The target is small ribosomal subunit protein bS6 from Chloroflexota: MRSYELMMVISPELAEEEVSATVERVQRFISERGGEVTKLDHWGRRRLAYPIKRFTEGHYVLAQFRLDGSAVRELNRSLEVSEPVLRHLVVRTDEDEEE

The starting binder is a nanobody: EVQLVESGGGLVQPGGSLRLSCAASGFTLRRYGISWVRQAPGKGLEWIGRIYRGDYTMYNPSLKSLVTISRDNSKNTLYLQMNSLRAEDTATYYCARGEKDNLADFFLDIESLAYWGQGTTVTVSS

This is the structural model for those sequences.
């Protein structure tokens, strides 16, 4: 188990309820694979550093979580095909956790 | 105190290359998302790219083929390598940092960045 951050930029066309549903699917993905979401932070609608698919803003959601590395690769692939997720990035935050 | 100091600017010929430096103090560079931004004379700010933990980078698509961001954590210094420079790349180049050491801060619009250097001027002229 390692510590990670996930940032998702979710389509601005989604209502707040649909954004929540998207986030819940990610939380379930993590818990079903033995992981744990340790922090979830909705940043709200924010402008992008550059346009994505003609959108200039999106819903920013930050998640901090623990998960096995093989499951993180699976999570990344799942997010790549998730239609409402315009962009995502997963970064390992715990470089010194190894013995 | 958080400080960012850019250097390495100067006069360069069209087609040339230049590497800019951003020396950071008052914080550990590798923990934060750091951006390079430029401003041409009389123009608005233009985002170049960002680097974060684990050397994850994100570039302005219009500049991606011309620039490379790197860092040396032992020197607490960020670099911007620029190649194939043109007159339109004449600008003051800044490095800037957000408020927090998290990934959401890394994606923020450049107008929301909290700490800025004074800039280094690059002039591309024959």
């Amino acid at each position: 188990m390692r510590s990670y951050e996930l940032m998702m930029v979710i389509s601005p066309e989604l209502a707040e309820e649909e954004v929540s549903a998207t986030v819940e699917r990610v939380q379930r993905f993590i818990s079903e694979r033995g992981g744990e979401v340790t922090k979830l932070d909705h940043w709200g609608r924010r402008r992008l550093a550059y346009p994505i698919k003609r959108f200039t803003e999106g819903h920013y959601v930050l998640a901090q979580f623990r998960l096995d590395g093989s499951a993180v690769r699976e999570l990344n692939r799942s997010l790549e095909v998730s239609e409402p997720v315009l962009r995502h990035l997963v970064v390992r935050t715990d470089e010194d956790e190894e013995e | 105190e958080v400080q960012l100091v850019e250097s390495g600017g100067g006069l360069v010929q069209p087609g040339g290359s230049l590497r800019l430096s951003c020396a950071a103090s008052g914080f550990t560079l590798r923990r934060y998302g750091i951006s390079w931004v430029r401003q041409a004379p009389g123009k608005g700010l233009e985002w170049i790219g960002r680097i974060y933990r684990g050397d994850y980078t994100m570039y302005n698509p219009s500049l991606k083929s011309l620039v490379t961001i790197s860092r040396d954590n032992s020197k607490n210094t960020l670099y911007l390598q620029m190649n194939s420079l043109r007159a339109e790349d004449t600008a003051t180049y800044y490095c800037a940092r957000g408020e927090k050491d998290n990934l959401a801060d890394f994606f923020l619009d450049i107008e929301s960045l909290a700490y800025w250097g004074q800039g280094t001027t690059v002039t591309v002229s024959s």

The site is a stretch of the target's beta sheet and the loops beside it. On the sheet, the target offers hydrophobic M7, L89 and V91, aromatic W43 and Y60, and charged E5, R47 and R87, while a neighbouring loop carries A49 and Y50. In the starting design, the nanobody's CDR3 loop lays L103 and F107 on the sheet, CDR2 reaches target L89, V91 and T93, and framework residues W47 and P61 meet target Y50.

All structures and binding changes here come from computation on predicted interfaces, not from measurement. Residues are numbered sequentially along each chain, with no antibody scheme. Every swap is in the nanobody, and each variant is built on the running best and compared with it.

M58->W, in CDR2, scores about level with the starting design. Methionine lies against target Y50 and R87, whereas tryptophan keeps R87 and trades Y50 for A49. The larger side chain seems only to exchange one contact for another, and the swap is not kept.

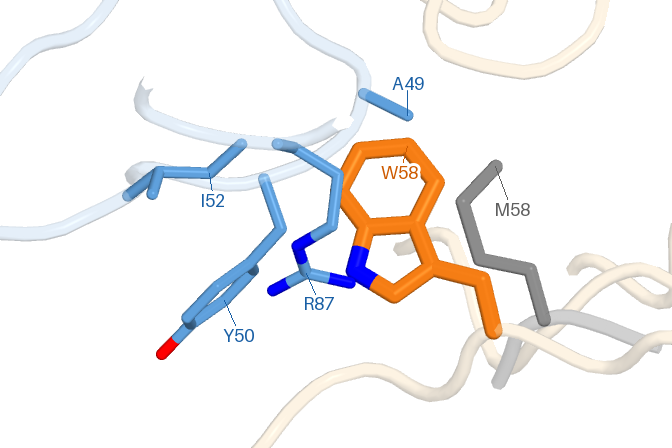
M58->W near target A49, Y50 and R87, with the old side chain in gray, the new one in orange and target residues in blue. Only one of the repeated predictions is pictured each time, with dashes for its possible hydrogen bonds; only those that persist from model to model count as bonds in the text.

N102->G, in CDR3, leaves the modelled interaction about as strong as before. Asparagine touches target L62, while glycine only grazes target E5. Nanobody F106 picks up target M7 and Y60, but CDR2 loses contacts with target E5 and V91. These shifts may cancel out, and the starting design remains the running best.

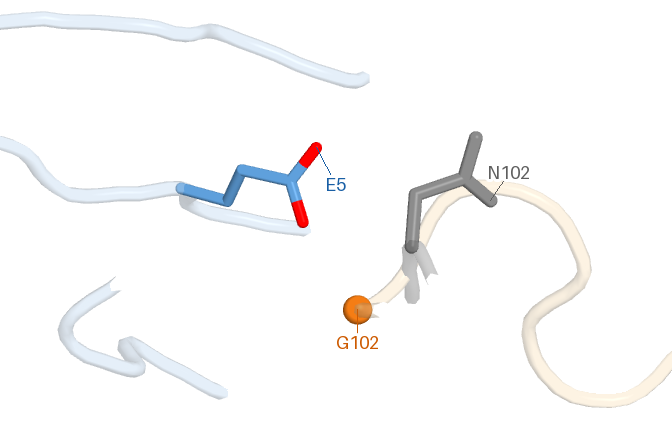
N102->G beside target E5, with the old binder laid onto the new pose.

With K100->F, also in CDR3, the modelled interaction gets stronger. Lysine has no steady partner, but phenylalanine rests against target W43. Pairing aromatic rings buries hydrophobic surface, which probably accounts for the gain. This variant becomes the running best.

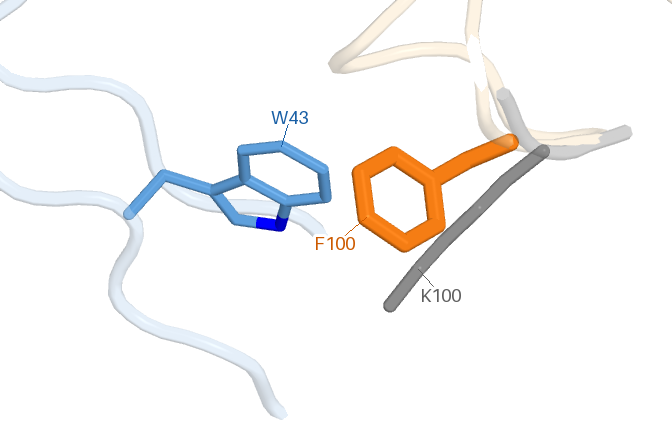
K100->F beside target W43.

R53->Y, in CDR2, scores below the running best. Arginine lies along target V91 and T93 and forms a salt bridge with target D96. Tyrosine touches the same residues but has no positive charge to offer the aspartate. The lost charge pair is the likely cost, so R53 stays.

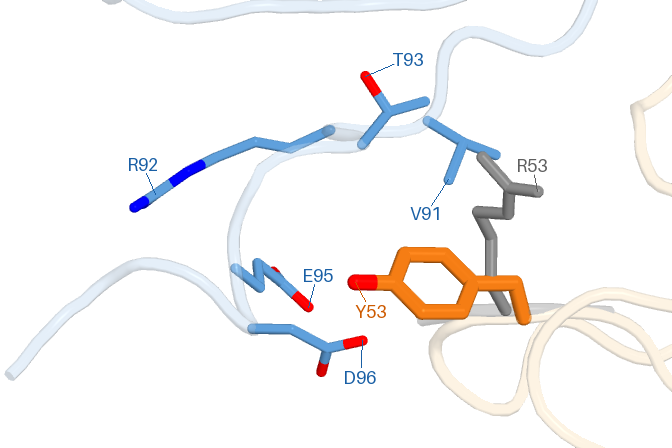
R53->Y among target V91, T93, E95 and D96.

Combining Y56->R in CDR2 with F100->Y in CDR3 makes the modelled interaction weaker. Arginine keeps the old tyrosine's contact with target L89 and its hydrogen bond to the backbone of target V90, but loses target V91, as does nanobody R53. Y100 still meets target W43. Poorer cover of the hydrophobic V91 is a plausible cause, though the effects of the two swaps cannot be separated. Neither is kept.

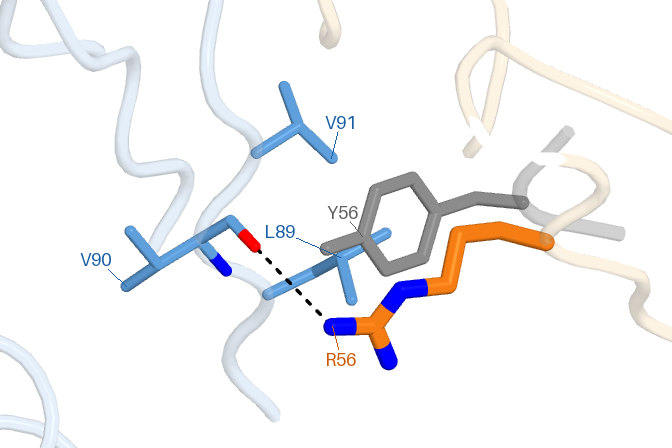
Y56->R near target L89, V90 and V91.

N102->W scores far below the running best. Asparagine at this point sits against target W43 and L62, and with tryptophan the nanobody cannot be placed reliably on the target. Since glycine is tolerated here, the trouble may be too little room for a large ring.

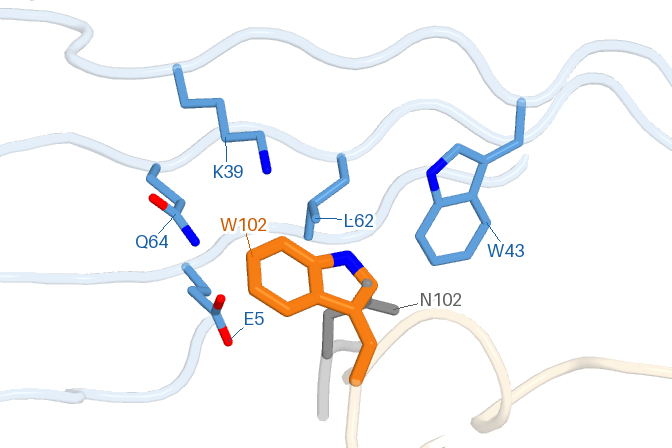
N102->W with target E5, W43 and L62.

When R50->L in CDR2 is paired with L103->N in CDR3, the modelled interaction gets weaker. Nanobody R50 only brushes target A49, and its replacement finds no steady contact. L103, however, spreads across target E5, L6, M7, L89 and V91. Asparagine retains the backbone hydrogen bond to E5 but otherwise touches only M7. A polar side chain on this hydrophobic patch is the likelier problem, although neither swap is tested alone. Both are dropped.

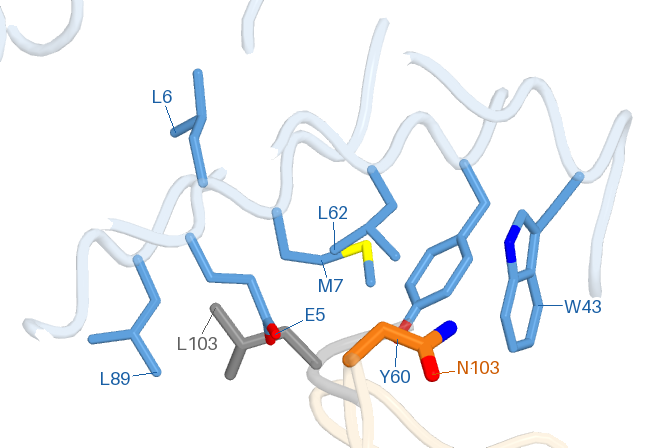
L103->N over target E5, L6, M7 and L89.

F107->L, in CDR3, scores above the running best. Phenylalanine covers target M7, Y60, R87 and L89. Leucine sits against target Y50 and R87, keeps the backbone hydrogen bond to Y60 and adds a main-chain hydrogen bond with target A49.

Other contacts shift too. Nanobody F106 reaches target M7, R53 forms a salt bridge with target E95, and Y52 moves from target E5 and V91 to L89. The smaller side chain may let the loop settle differently and leave room for F106 on the sheet. L107 is carried forward with F100.

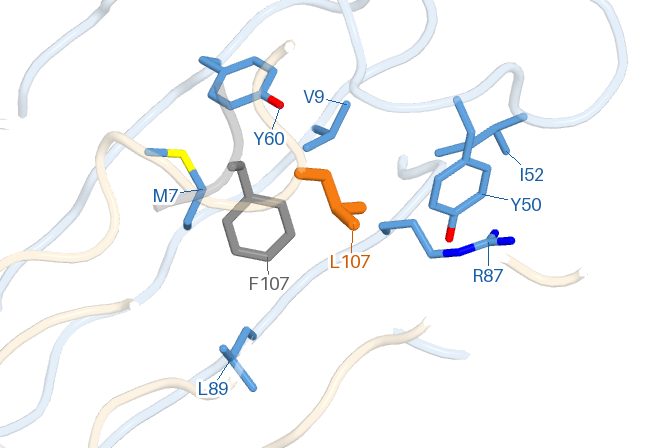
F107->L among target M7, Y50, Y60, R87 and L89.

With L107->V, the modelled interaction gets much weaker. Leucine's contacts with target Y50 and R87 give way to a pose too uncertain to interpret. Valine is also hydrophobic, but it is shorter and branches next to the backbone, so reach and shape probably matter here. Leucine stays.

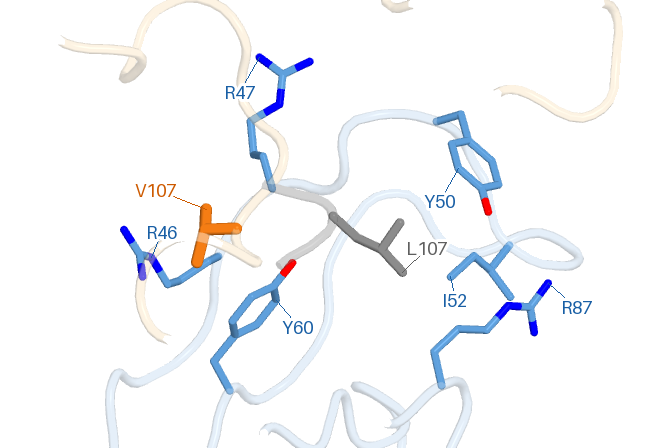
L107->V near target Y50, Y60 and R87, with the variant laid onto the earlier design's pose.

L103->K lands far below the running best. Leucine occupies the hydrophobic patch around target M7, L89 and V91, and the lysine variant has no dependable binding position. Burying a charge there is probably costly, even with the target's acidic E5 nearby.

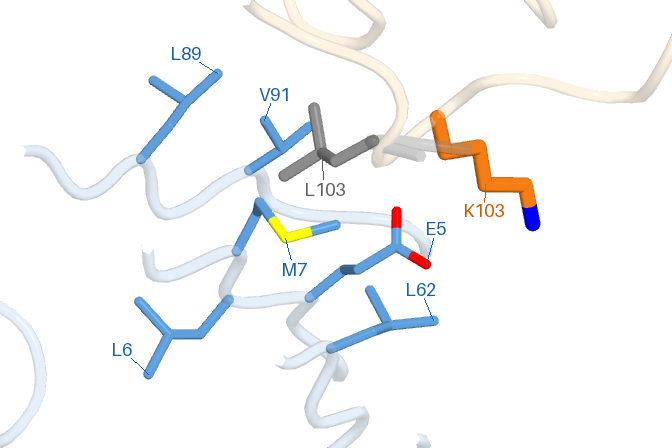
L103->K with target E5, M7, L89 and V91.

Together, the CDR3 swaps D101->P and D109->P make the modelled interaction stronger. Position 101 has no steady target contact before or after. At 109, proline stays against target R47 but gives up the main-chain hydrogen bond to it. Nanobody E111 gains a salt bridge with that arginine, while A104 leaves target W43. Proline restricts backbone motion and may hold the loop in a suitable shape, but neither swap can be credited alone. Both join the running best.

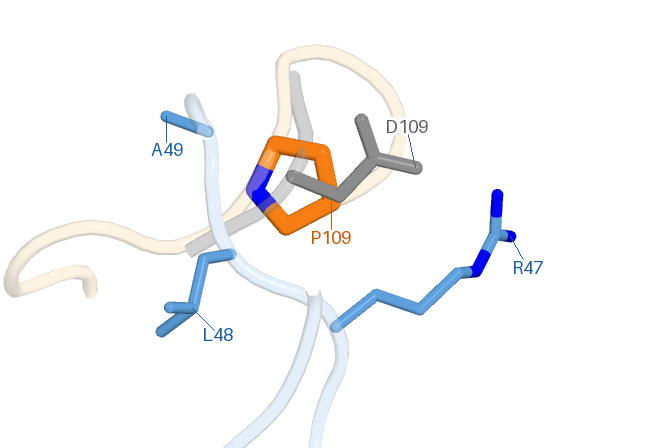
D109->P beside target R47, L48 and A49.

A variant carrying N102->G and L107->G scores far below the running best. Position 102 goes from resting on target E5 to skimming it. G107 keeps the backbone hydrogen bonds with target A49 and Y60, but has no side chain to place against target Y50 and R87. N102->G alone makes little difference in the starting design, so the missing leucine is the likelier cause.

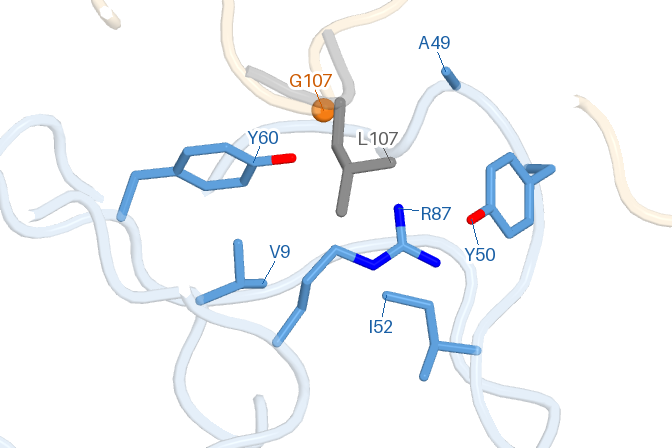
L107->G near target A49, Y50, Y60 and R87.

L107->K makes the modelled interaction much weaker. No reliable pose emerges, so the new contacts are unknown. A lysine in leucine's place would bring a positive charge close to target R87, which may be unfavourable. The running best keeps L107.

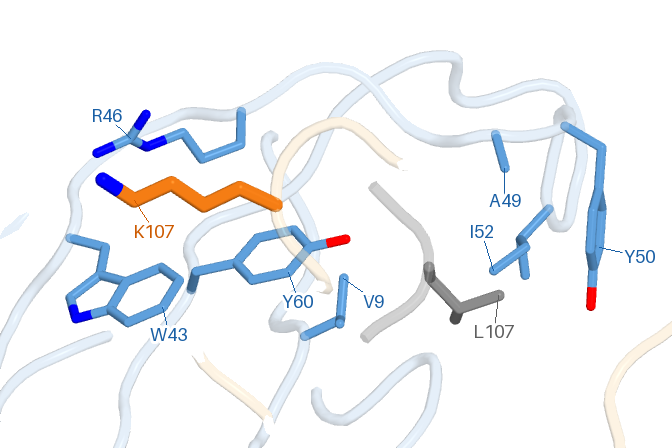
L107->K near target A49, Y50 and Y60, with the variant laid onto the earlier design's pose.

L108->Q, in CDR3, scores about the same as the running best. Leucine touches target R46 and Y60, and glutamine retains only Y60. This position appears less dependent on a hydrophobic side chain than its neighbour at 107. The swap is not carried forward.

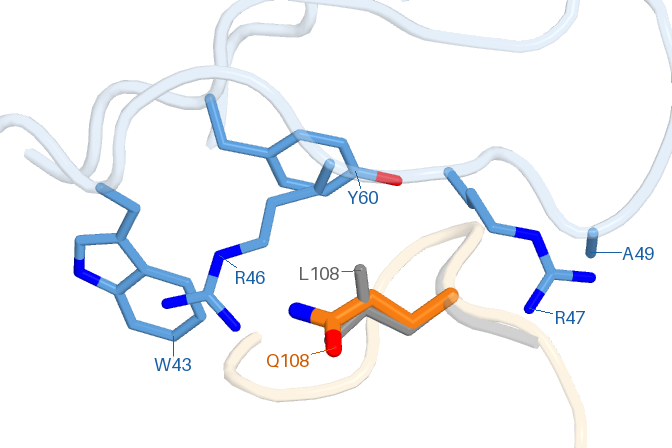
L108->Q beside target R46 and Y60.

With P109->Y, the variant scores far below the running best. Tyrosine lies against target R47, as proline does, and restores the main-chain hydrogen bond, but nanobody E111 loses its salt bridge to R47. The design just before the prolines, with D109, shows the same pattern. This suggests that loop shape and the charge pair matter more than that hydrogen bond, and P109 stays.

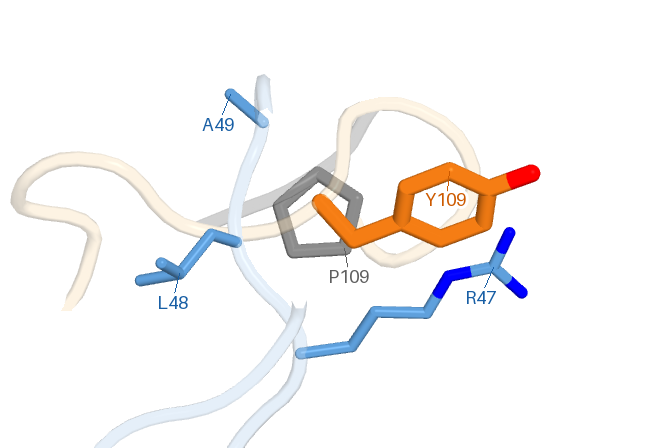
P109->Y beside target R47, L48 and A49.

Pairing N102->T with F106->D, both in CDR3, makes the modelled interaction much weaker. In the running best, N102 touches target E5, while F106 nestles among target M7, V9, R87, H88 and L89. The variant cannot be positioned with confidence. Replacing a ring with a small charged group in that largely hydrophobic spot is the probable cause, though threonine may contribute.

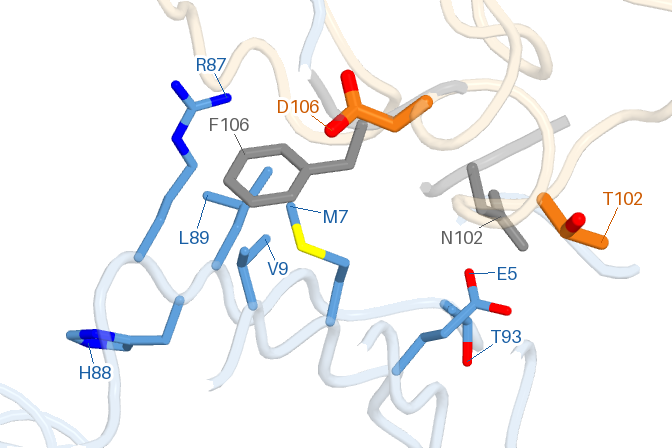
F106->D and N102->T with target E5, M7, V9, R87 and L89.

F106->L also scores far below the running best. Leucine keeps only target L89 from phenylalanine's contacts, and the backbone hydrogen bond to target Y60 disappears. Farther away, nanobody W47 loses target A49, and Y52 shifts back to target E5 and V91. Hydrophobic character alone seems insufficient here, and the broad ring probably fills the space better. F106 stays.

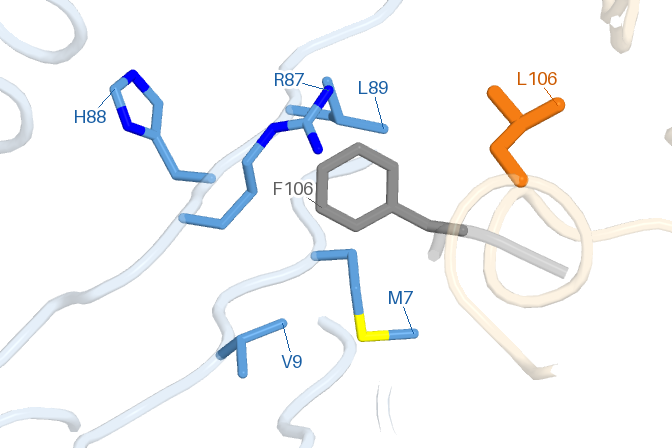
F106->L among target M7, V9, R87, H88 and L89.

With M58->D, in CDR2, the modelled interaction gets stronger. Methionine by now makes only glancing contact with target Y50 and R87, whereas aspartate sits against Y50 and hydrogen bonds to it. Nanobody P109 also gains target L48, although L107 loses its backbone hydrogen bond to target Y60. Since tryptophan brings no gain at 58 in the starting design, a polar partner for the tyrosine appears more useful than bulk. The swap is kept.

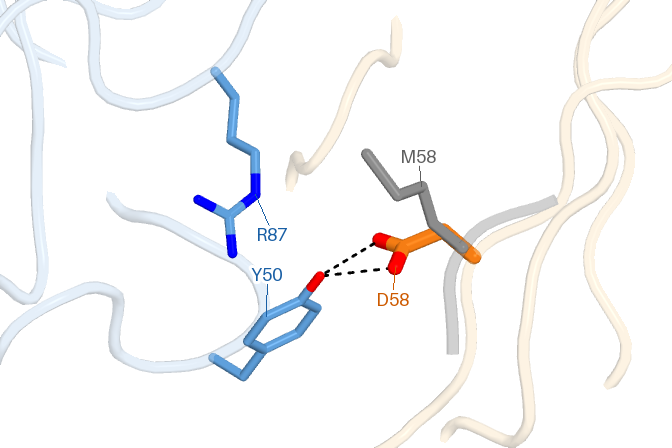
M58->D beside target Y50 and R87.

The overall best design carries M58->D, K100->F, D101->P, F107->L and D109->P. It scores far above the start, and its interface is predicted with confidence.

Its sequence is: EVQLVESGGGLVQPGGSLRLSCAASGFTLRRYGISWVRQAPGKGLEWIGRIYRGDYTDYNPSLKSLVTISRDNSKNTLYLQMNSLRAEDTATYYCARGEFPNLADFLLPIESLAYWGQGTTVTVSS

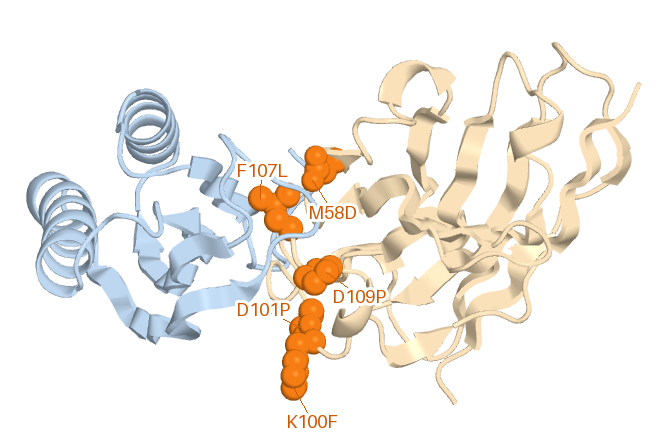
The whole final complex, with the target in pale blue, the nanobody in pale orange and the side chains that differ from the start as orange spheres.

For this target, the predictions favour a CDR3 that covers the sheet with hydrophobic side chains of particular shapes. That means leucine at 103 over target M7, L89 and V91, phenylalanine at 106 among target M7, V9 and L89, and leucine at 107 against target Y50 and R87. They also favour phenylalanine at 100, although its contact with target W43 is absent from the final interface, and the proline pair at 101 and 109, with nanobody E111 meeting target R47. In CDR2, they prefer aspartate at 58 as a hydrogen-bond partner for target Y50, and arginine at 53 near the target's acidic tail, where it ends up bonding to the backbone of R92 and T93.

Glycine at 102 and glutamine at 108 are predicted to be tolerated. The changes the predictions warn against are polar or charged side chains at 103, a smaller side chain at 106, anything shorter than leucine or positively charged at 107, and large rings at 102 or 109.